Redesigning a helical minibinder against the toxin RelE

A tyrosine on a strand near the C terminus of RelE marks one end of a binding site lined with lysines, arginines and small helical residues. The target is this addiction module toxin from Spirochaetales, possibly a single domain of it, and the binder is an 86-residue minibinder. All structures here are modeled, and every effect on binding is a prediction drawn from them.

Target sequence: MRIFKTKRFTKLSDKAGITDTDLITAAEEVNRGEYEADLGGGVFKKRVARVGAGKSGGYRVILFFRQDERLIFSYVFAKSNRGNIDDAELRAFRATAKGDLEYTEDQMNAFVKKGLYKELGA

Starting binder: MKPYEDFSADDFLEVFEEIVDSDDEDEVSRETLVELTSAMIKQIPNEEAKKEMEELLEQVKNSDAILAFFESLVYAFIYQKEKEKQ

In silico complex, binder last:
């Protein structure tokens, strides 16, 4: 499975102190069916704990996922800042996921080369 | 005059990168994000896709998801622009 983060997610996750190791672990858990919510249309919500954050330092991520193929981290928020996403936001995420999950491997490679996506792992 | 309707895909990418790289309280207003996104959508050549994106913009214009929506359109524009060079 190939794992990516968008340019905006990269900025947000870096500010939050969420490491690539944290994200790879979360992605593998999602691929095993371990997530907070399946929001439909390939959109998932997942808890991510950062190393050293303690038990109360949880973040929530919105990701786009197709099992064994592709996972893209798109948005991150702290539970203390937001309780949930609303129906309009979810519709927008589903539209985005449709595009992101339908790009060919060559298209994803081009986005990584341009710095619009960053690929995690190897 | 420099209306957003005259922006290229690279112009939209530059604005997006400035927004993402901003660390201070001078965040781009939600109104400005809506105007940028609307200008991008008006440039979509497929009328069915354009109408769908206009409807999504109306639903998210007052939401924190507006920036994510703008980002996804910028990526799609850059890809389509690069494809059309050939």
């Amino acid at each position: 499975m190939r794992i990516f983060k968008t340019k905006r997610f990269t900025k947000l996750s870096d500010k939050a102190g969420i490491t690539d190791t944290d994200l790879i672990t979360a992605a593998e858990e999602v691929n095993r069916g371990e997530y907070e919510a399946d929001l439909g249309g390939g959109v998932f919500k997942k808890r991510v704990a950062r190393v050293g954050a303690g038990k109360s330092g949880g973040y929530r991520v919105i990701l786009f996922f197709r099992q064994d193929e592709r996972l893209i981290f798109s948005y991150v928020f702290a539970k203390s800042n937001r309780g949930n996403i609303d129906d309009a936001e979810l519709r927008a995420f589903r539209a985005t996921a449709k595009g992101d999950l339908e790009y060919t491997e060559d298209q994803m490679n081009a986005f990584v080369k341009k710095g619009l996506y960053k690929e995690l792992g190897a | 005059m420099k209306p957003y309707e005259d922006f290229s895909a690279d112009d939209f990418l530059e604005v997006f990168e400035e927004i993402v790289d901003s660390d201070d309280e001078d965040e781009v207003s939600r109104e400005t994000l809506v105007e940028l996104t609307s200008a991008m959508i008006k440039q979509i050549p497929n009328e069915e896709a354009k109408k769908e994106m206009e409807e999504l913009l109306e639903q998210v214009k007052n939401s924190d998801a507006i920036l994510a929506f703008f980002e996804s359109l910028v990526y799609a524009f850059i890809y389509q622009k690069e494809k059309e060079k050939q």

The binder's first helix lies against target Lys7, Arg8 and Lys11, and its third against target Ala88 and Arg91. Its fourth runs from target Glu89 past Thr6 to Tyr117. Substitutions always refer to the binder, and each variant is built on and compared with the best design so far.

Glu71Arg + Tyr75Arg + Ala76Leu, all in the fourth helix, scores far below the starting design. Glu71 originally hydrogen bonds to target Thr6 and the backbone of Lys7 and Arg8, while binder Tyr75 rests against target Thr6, Leu116 and Tyr117. The variant cannot be placed reliably, so its contacts are unknown. Arginine cannot accept hydrogen bonds as glutamate does, which may contribute.

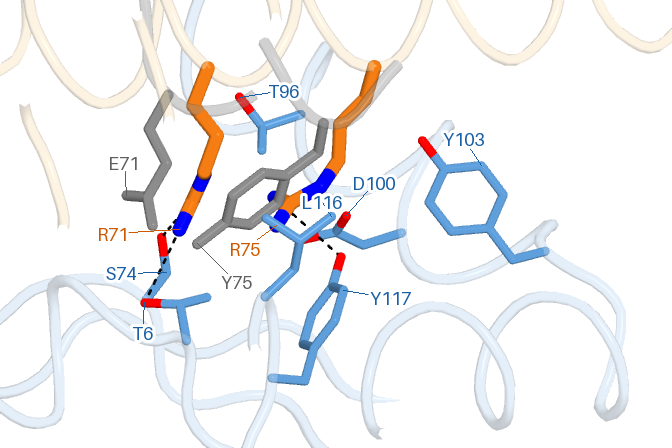
Tyr75Arg and Glu71Arg near target Thr6, Leu116 and Tyr117, with old side chains gray, new ones orange and target residues blue. The close-ups each come from a single predicted structure, whose polar contacts are dashed; the discussion ignores those that don't recur across predictions.

Leu67Met + Ala76Leu + Ile78Lys, in the same helix, leaves predicted binding about the same. Methionine keeps leucine's contact with target Arg8, and position 76 still only grazes target Tyr103. Lys78 lies against target Lys114 as isoleucine did, now pairing like charges, and binder Glu82 loses its salt bridge to that lysine. This edge appears tolerant, and Ala76Leu alone seems unlikely to explain the previous result.

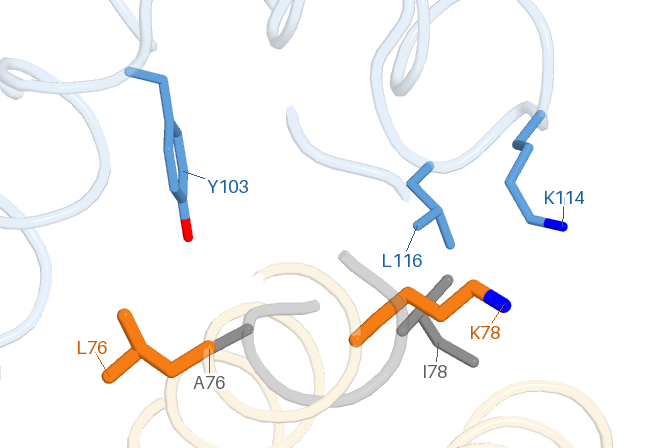
Ile78Lys and Ala76Leu with target Tyr103, Lys114 and Leu116.

Tyr75Ile + Tyr79Asn, a turn apart in the fourth helix, is predicted to improve binding and becomes the best design so far. Ile75 gives up tyrosine's hydrogen bonds to the backbone of target Lys7 and Leu116, but nestles among target Tyr103, Phe111, Leu116 and Tyr117. Asn79 keeps the hydrogen bond to target Gln107 and the contact with Phe111, and also meets Tyr103. Smaller side chains may fit this aromatic patch better, though neither substitution can be credited alone.

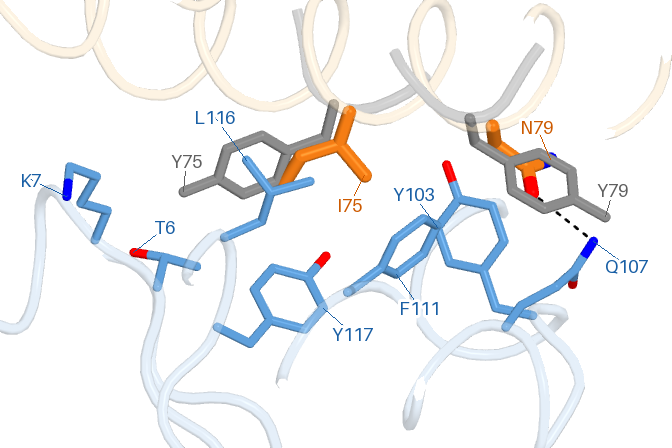
Tyr75Ile and Tyr79Asn with target Tyr103, Gln107, Phe111, Leu116 and Tyr117.

Gln59Trp + Val60Tyr + Glu71His ranks far worse. In the third helix, Gln59 and Val60 normally sit against target Ala88, with Gln59 hydrogen bonding to target Arg91. No dependable model of the complex emerges. Large rings could crowd that close approach, and histidine may not reproduce the hydrogen bonds of Glu71.

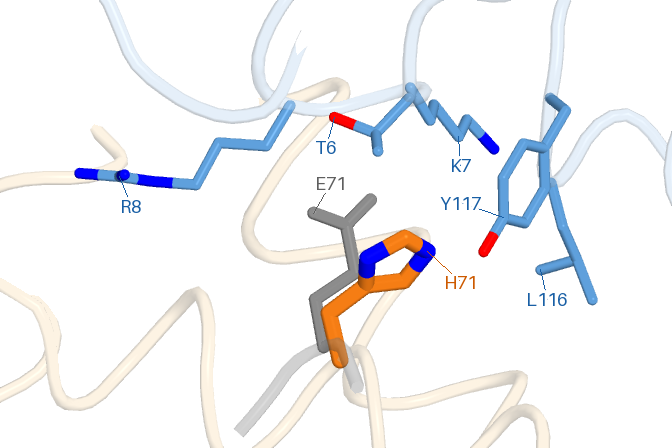
Glu71His beside target Thr6, Lys7 and Arg8.

Leu56Ile, in the third helix, is a better predicted binder and is carried forward. Both side chains touch target Arg91 and Ala92. Nearby, binder Glu55 gains a salt bridge to Arg91, while binder Ala65 loses contact with target Phe93. The gain belongs to this single substitution, perhaps because branching closer to the backbone subtly adjusts how the helices meet.

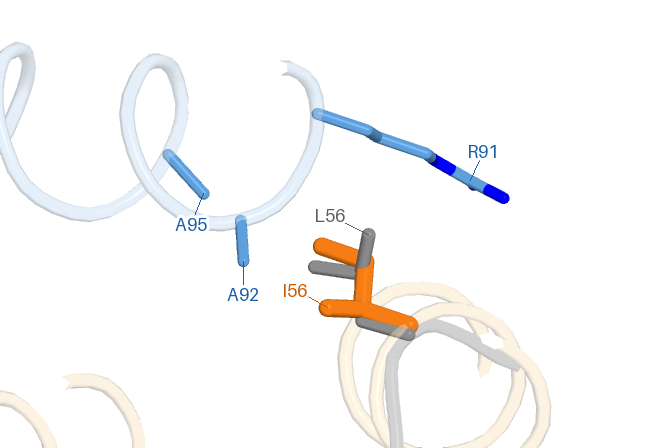
Leu56Ile against target Arg91, Ala92 and Ala95.

With Glu52Arg + Ile56Arg + Val60Pro, all in the third helix, predicted binding is much weaker. Arg52 makes no lasting contact, and Arg56 leaves target Arg91 and Ala92 for Ala95. Pro60 still touches target Ala88, but binder Glu55 loses its salt bridge and binder Ser63 its hydrogen bond to target Glu89. New salt bridges to target Arg8 and Lys11 do not compensate. Positive charge near Arg91 and a proline within a helix are both plausible liabilities.

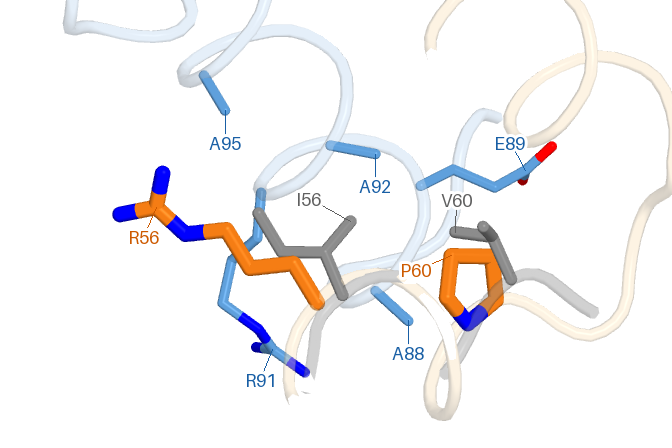
Ile56Arg and Val60Pro facing target Ala88, Glu89, Arg91, Ala92 and Ala95.

Glu17Gln + Glu55Gln + Glu82Lys, spread over three helices, is predicted to impair binding. Position 17 loses its contact with target Lys7, the salt bridge from position 55 to target Arg91 becomes a hydrogen bond, and the one from position 82 to target Lys114 disappears. Together the substitutions remove negative charge facing basic residues, a likely reason for the decline.

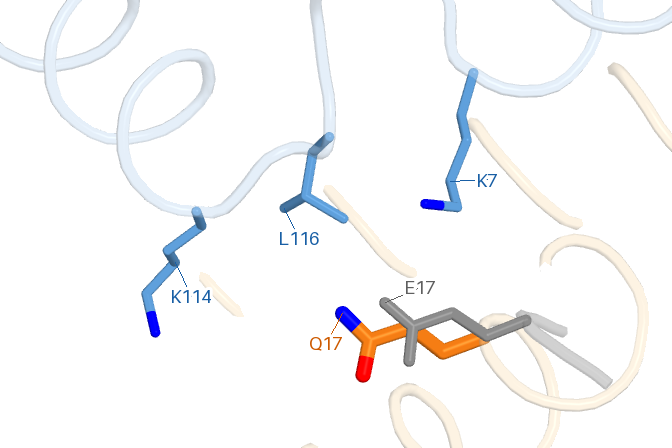
Glu17Gln with target Lys7, Lys114 and Leu116.

Val20Tyr + Val60Ile + Ile75Asp scores below the best design so far. Tyr20, in the first helix, keeps valine's contacts with target Lys7 and Lys11, and Ile60 extends to target Ala92. Asp75 hydrogen bonds to target Tyr117 but abandons Tyr103, Phe111 and Leu116, and its charge lies near target Asp100. Placing an acid in this largely nonpolar patch is the likeliest cost.

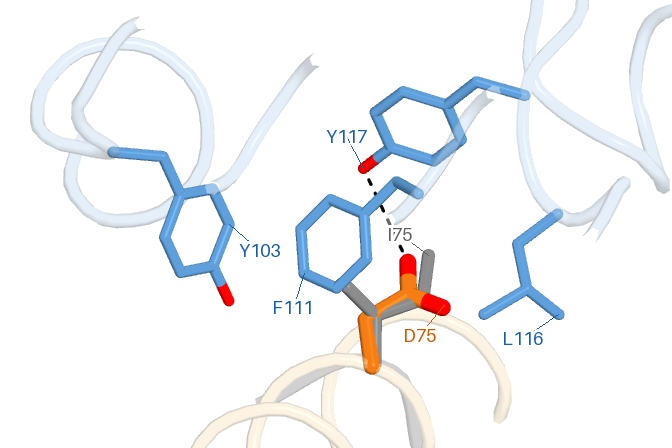
Ile75Asp among target Tyr103, Phe111, Leu116 and Tyr117.

Ile56Leu + Ile75Tyr, which restores two starting residues, is a poorer predicted binder. Tyrosine regains its hydrogen bonds to the target backbone but loses contact with target Tyr103. Leu56 touches the same residues as isoleucine, yet the salt bridge between binder Glu55 and target Arg91 goes. Because position 56 is already known to affect the ranking, this does not isolate the effect at 75.

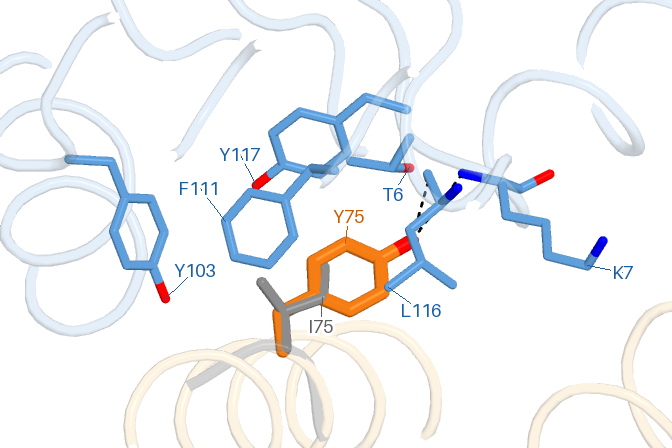
Ile75Tyr with target Lys7, Tyr103, Phe111, Leu116 and Tyr117.

Asp64Glu + Glu71Arg + Glu82Ala ranks far worse. Asp64, in the loop before the fourth helix, has little target contact to lose, whereas Glu82 gives up the charge that paired with target Lys114. The binder's position is too uncertain to read new contacts. As in the earlier variants that could not be placed, Glu71 is replaced, which suggests that its hydrogen bonds anchor the complex.

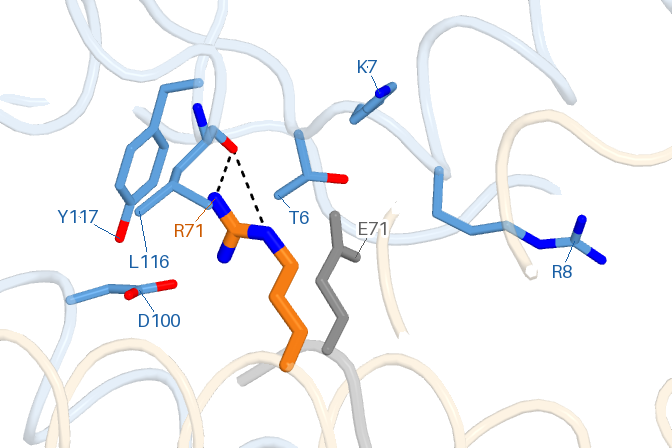
Glu71Arg near target Thr6, Lys7 and Arg8.

Predicted binding is weaker with Glu55Arg + Ile56Thr, in the third helix. Arg55 finds no stable partner in place of the salt bridge to target Arg91. The smaller, polar Thr56 retains target Ala92 but not Arg91, and binder Val60 slips off target Ala88. Threonine branches like isoleucine, but here both charge pairing and nonpolar contact are reduced, and either could matter.

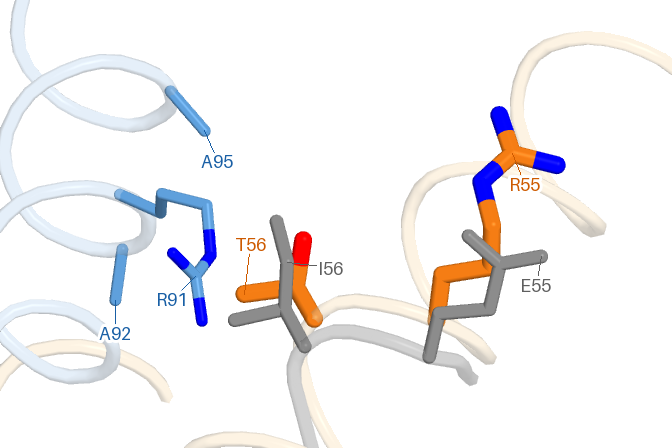
Ile56Thr and Glu55Arg with target Arg91, Ala92 and Ala95.

Phe16Leu + Ala76Gly ranks about level with the best design so far, which is retained. Leu16, in the first helix, only brushes target Lys7, where phenylalanine rested against it. Position 76 remains marginal to target Tyr103, and binder Glu71 loses a packing contact with target Arg8. Neither substituted side chain appears essential.

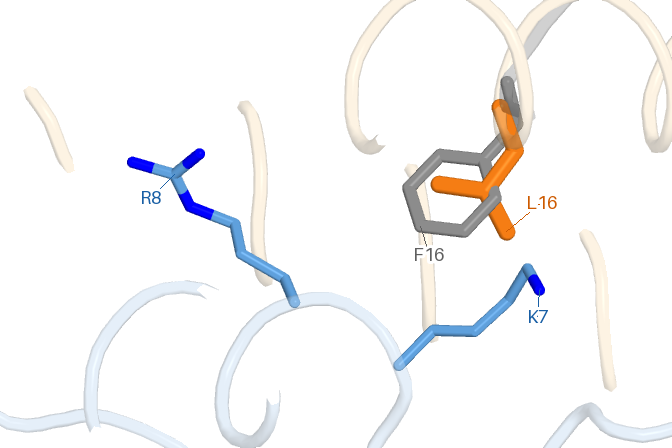
Phe16Leu beside target Lys7 and Arg8.

Asp21Leu + Asp64Pro + Ala65Ile scores far above the best design so far and takes its place. At the start of the fourth helix, alanine touched target Glu89, while Ile65 also reaches target Tyr75 and Phe93. Leu21 in the first helix and Pro64 in the loop contact the target only lightly, like the aspartates they replace. Binder Ile75 and Ile78 lose contact with target Leu116 and Lys114, respectively. Filling space beside the aromatic rings is an attractive explanation, and proline may stiffen the loop, but their shares cannot be separated.

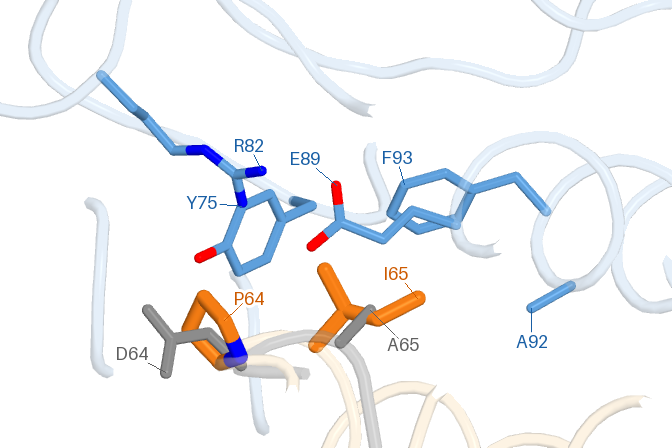
Ala65Ile and Asp64Pro with target Tyr75, Arg82, Glu89 and Phe93.

Gln59Met + Ile75Gln is predicted to impair binding. Met59 lies against target Ala88 and Arg91 but cannot keep glutamine's hydrogen bond to the arginine. Gln75 hydrogen bonds to target Tyr117 and touches Leu116, while losing Tyr103 and Phe111. Even with a new salt bridge from binder Glu52 to target Arg91, a polar residue at 75 again accompanies a poorer prediction.

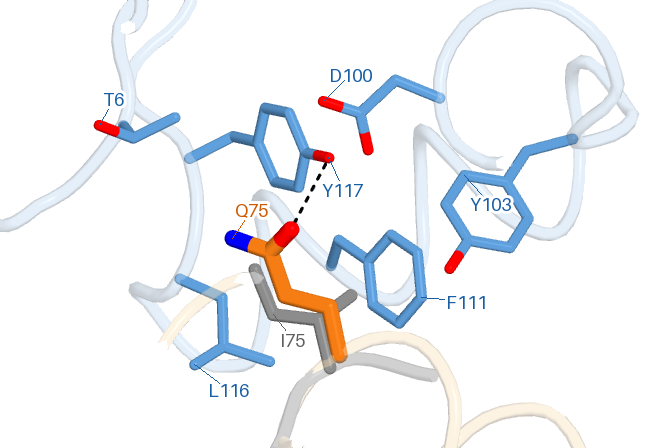
Ile75Gln with target Tyr103, Phe111, Leu116 and Tyr117.

Phe7Met + Leu67Arg + Glu82Asp ranks worse. Binder position 7, in a loop, has no consistent target contact either way. Arg67 stays against target Arg8 but brings a like charge, and the shorter Asp82 loses the salt bridge to target Lys114. The first helix also changes partners, with binder Phe16 leaving target Lys7 and binder Glu17 pairing with Lys114. The contacts single out no cause.

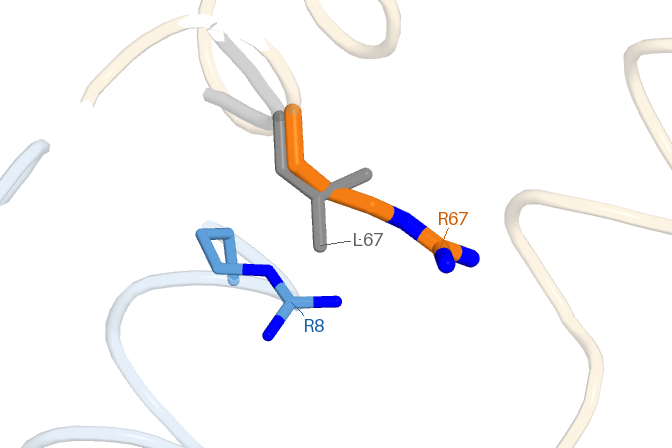
Leu67Arg next to target Arg8.

Glu25Ser + Leu67Arg + Ala68Thr is a better predicted binder and is kept. Ser25, in a loop, gives up a salt bridge to target Arg8, and Arg67 again sits close to that arginine. Thr68, in the fourth helix, adds faint contacts with target Tyr75 and Phe93, while the backbone hydrogen bond of binder Val20 moves from target Lys11 to Arg8. These contacts do not readily explain the gain. Since Leu67Arg appears in both a worse and a better variant, its own effect is unresolved.

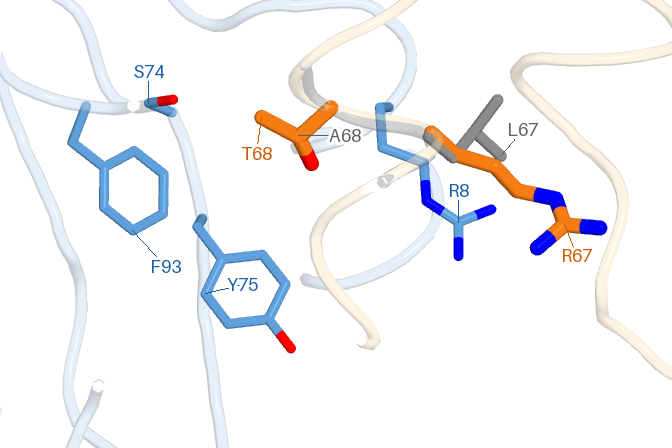
Ala68Thr and Leu67Arg with target Arg8, Ser74, Tyr75 and Phe93.

This variant is the best overall, ranking far better than the start with a confidently modeled interface. It carries Asp21Leu + Glu25Ser + Leu56Ile + Asp64Pro + Ala65Ile + Leu67Arg + Ala68Thr + Tyr75Ile + Tyr79Asn.

Final binder: MKPYEDFSADDFLEVFEEIVLSDDSDEVSRETLVELTSAMIKQIPNEEAKKEMEEILEQVKNSPIIRTFFESLVIAFINQKEKEKQ

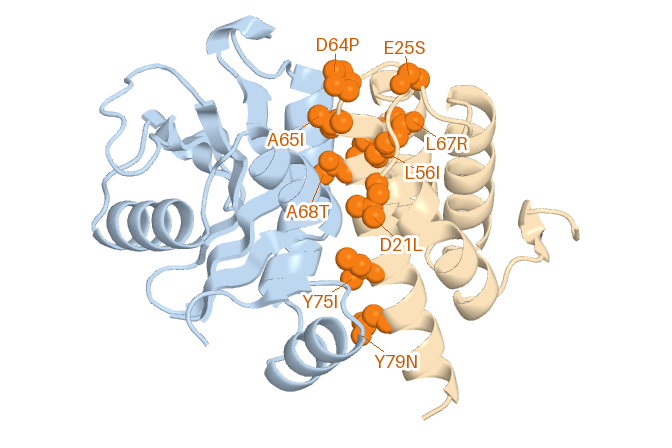
The whole final complex, with the target pale blue, the binder pale orange and side chains that differ from the start as orange spheres.

Against RelE, the predictions favor compact nonpolar side chains at three binder positions: Ile56 against target Arg91 and Ala92, Ile65 against target Tyr75 and Phe93, and Ile75 among target Tyr103, Phe111, Leu116 and Tyr117. Alongside these, they favor Glu71 hydrogen bonding to target Thr6 and the adjoining backbone, Glu55 and Gln59 engaging target Arg91, and Asn79 meeting target Gln107. Binder positions 16, 76 and 78 appear more forgiving.

The predictions argue against replacing Glu71, putting charged or polar residues at 56 or 75, adding positive charge opposite target Arg91, or introducing large rings or proline where the third helix meets target Ala88. Only Leu56Ile is tested alone, so the other preferences are inferences from combined substitutions.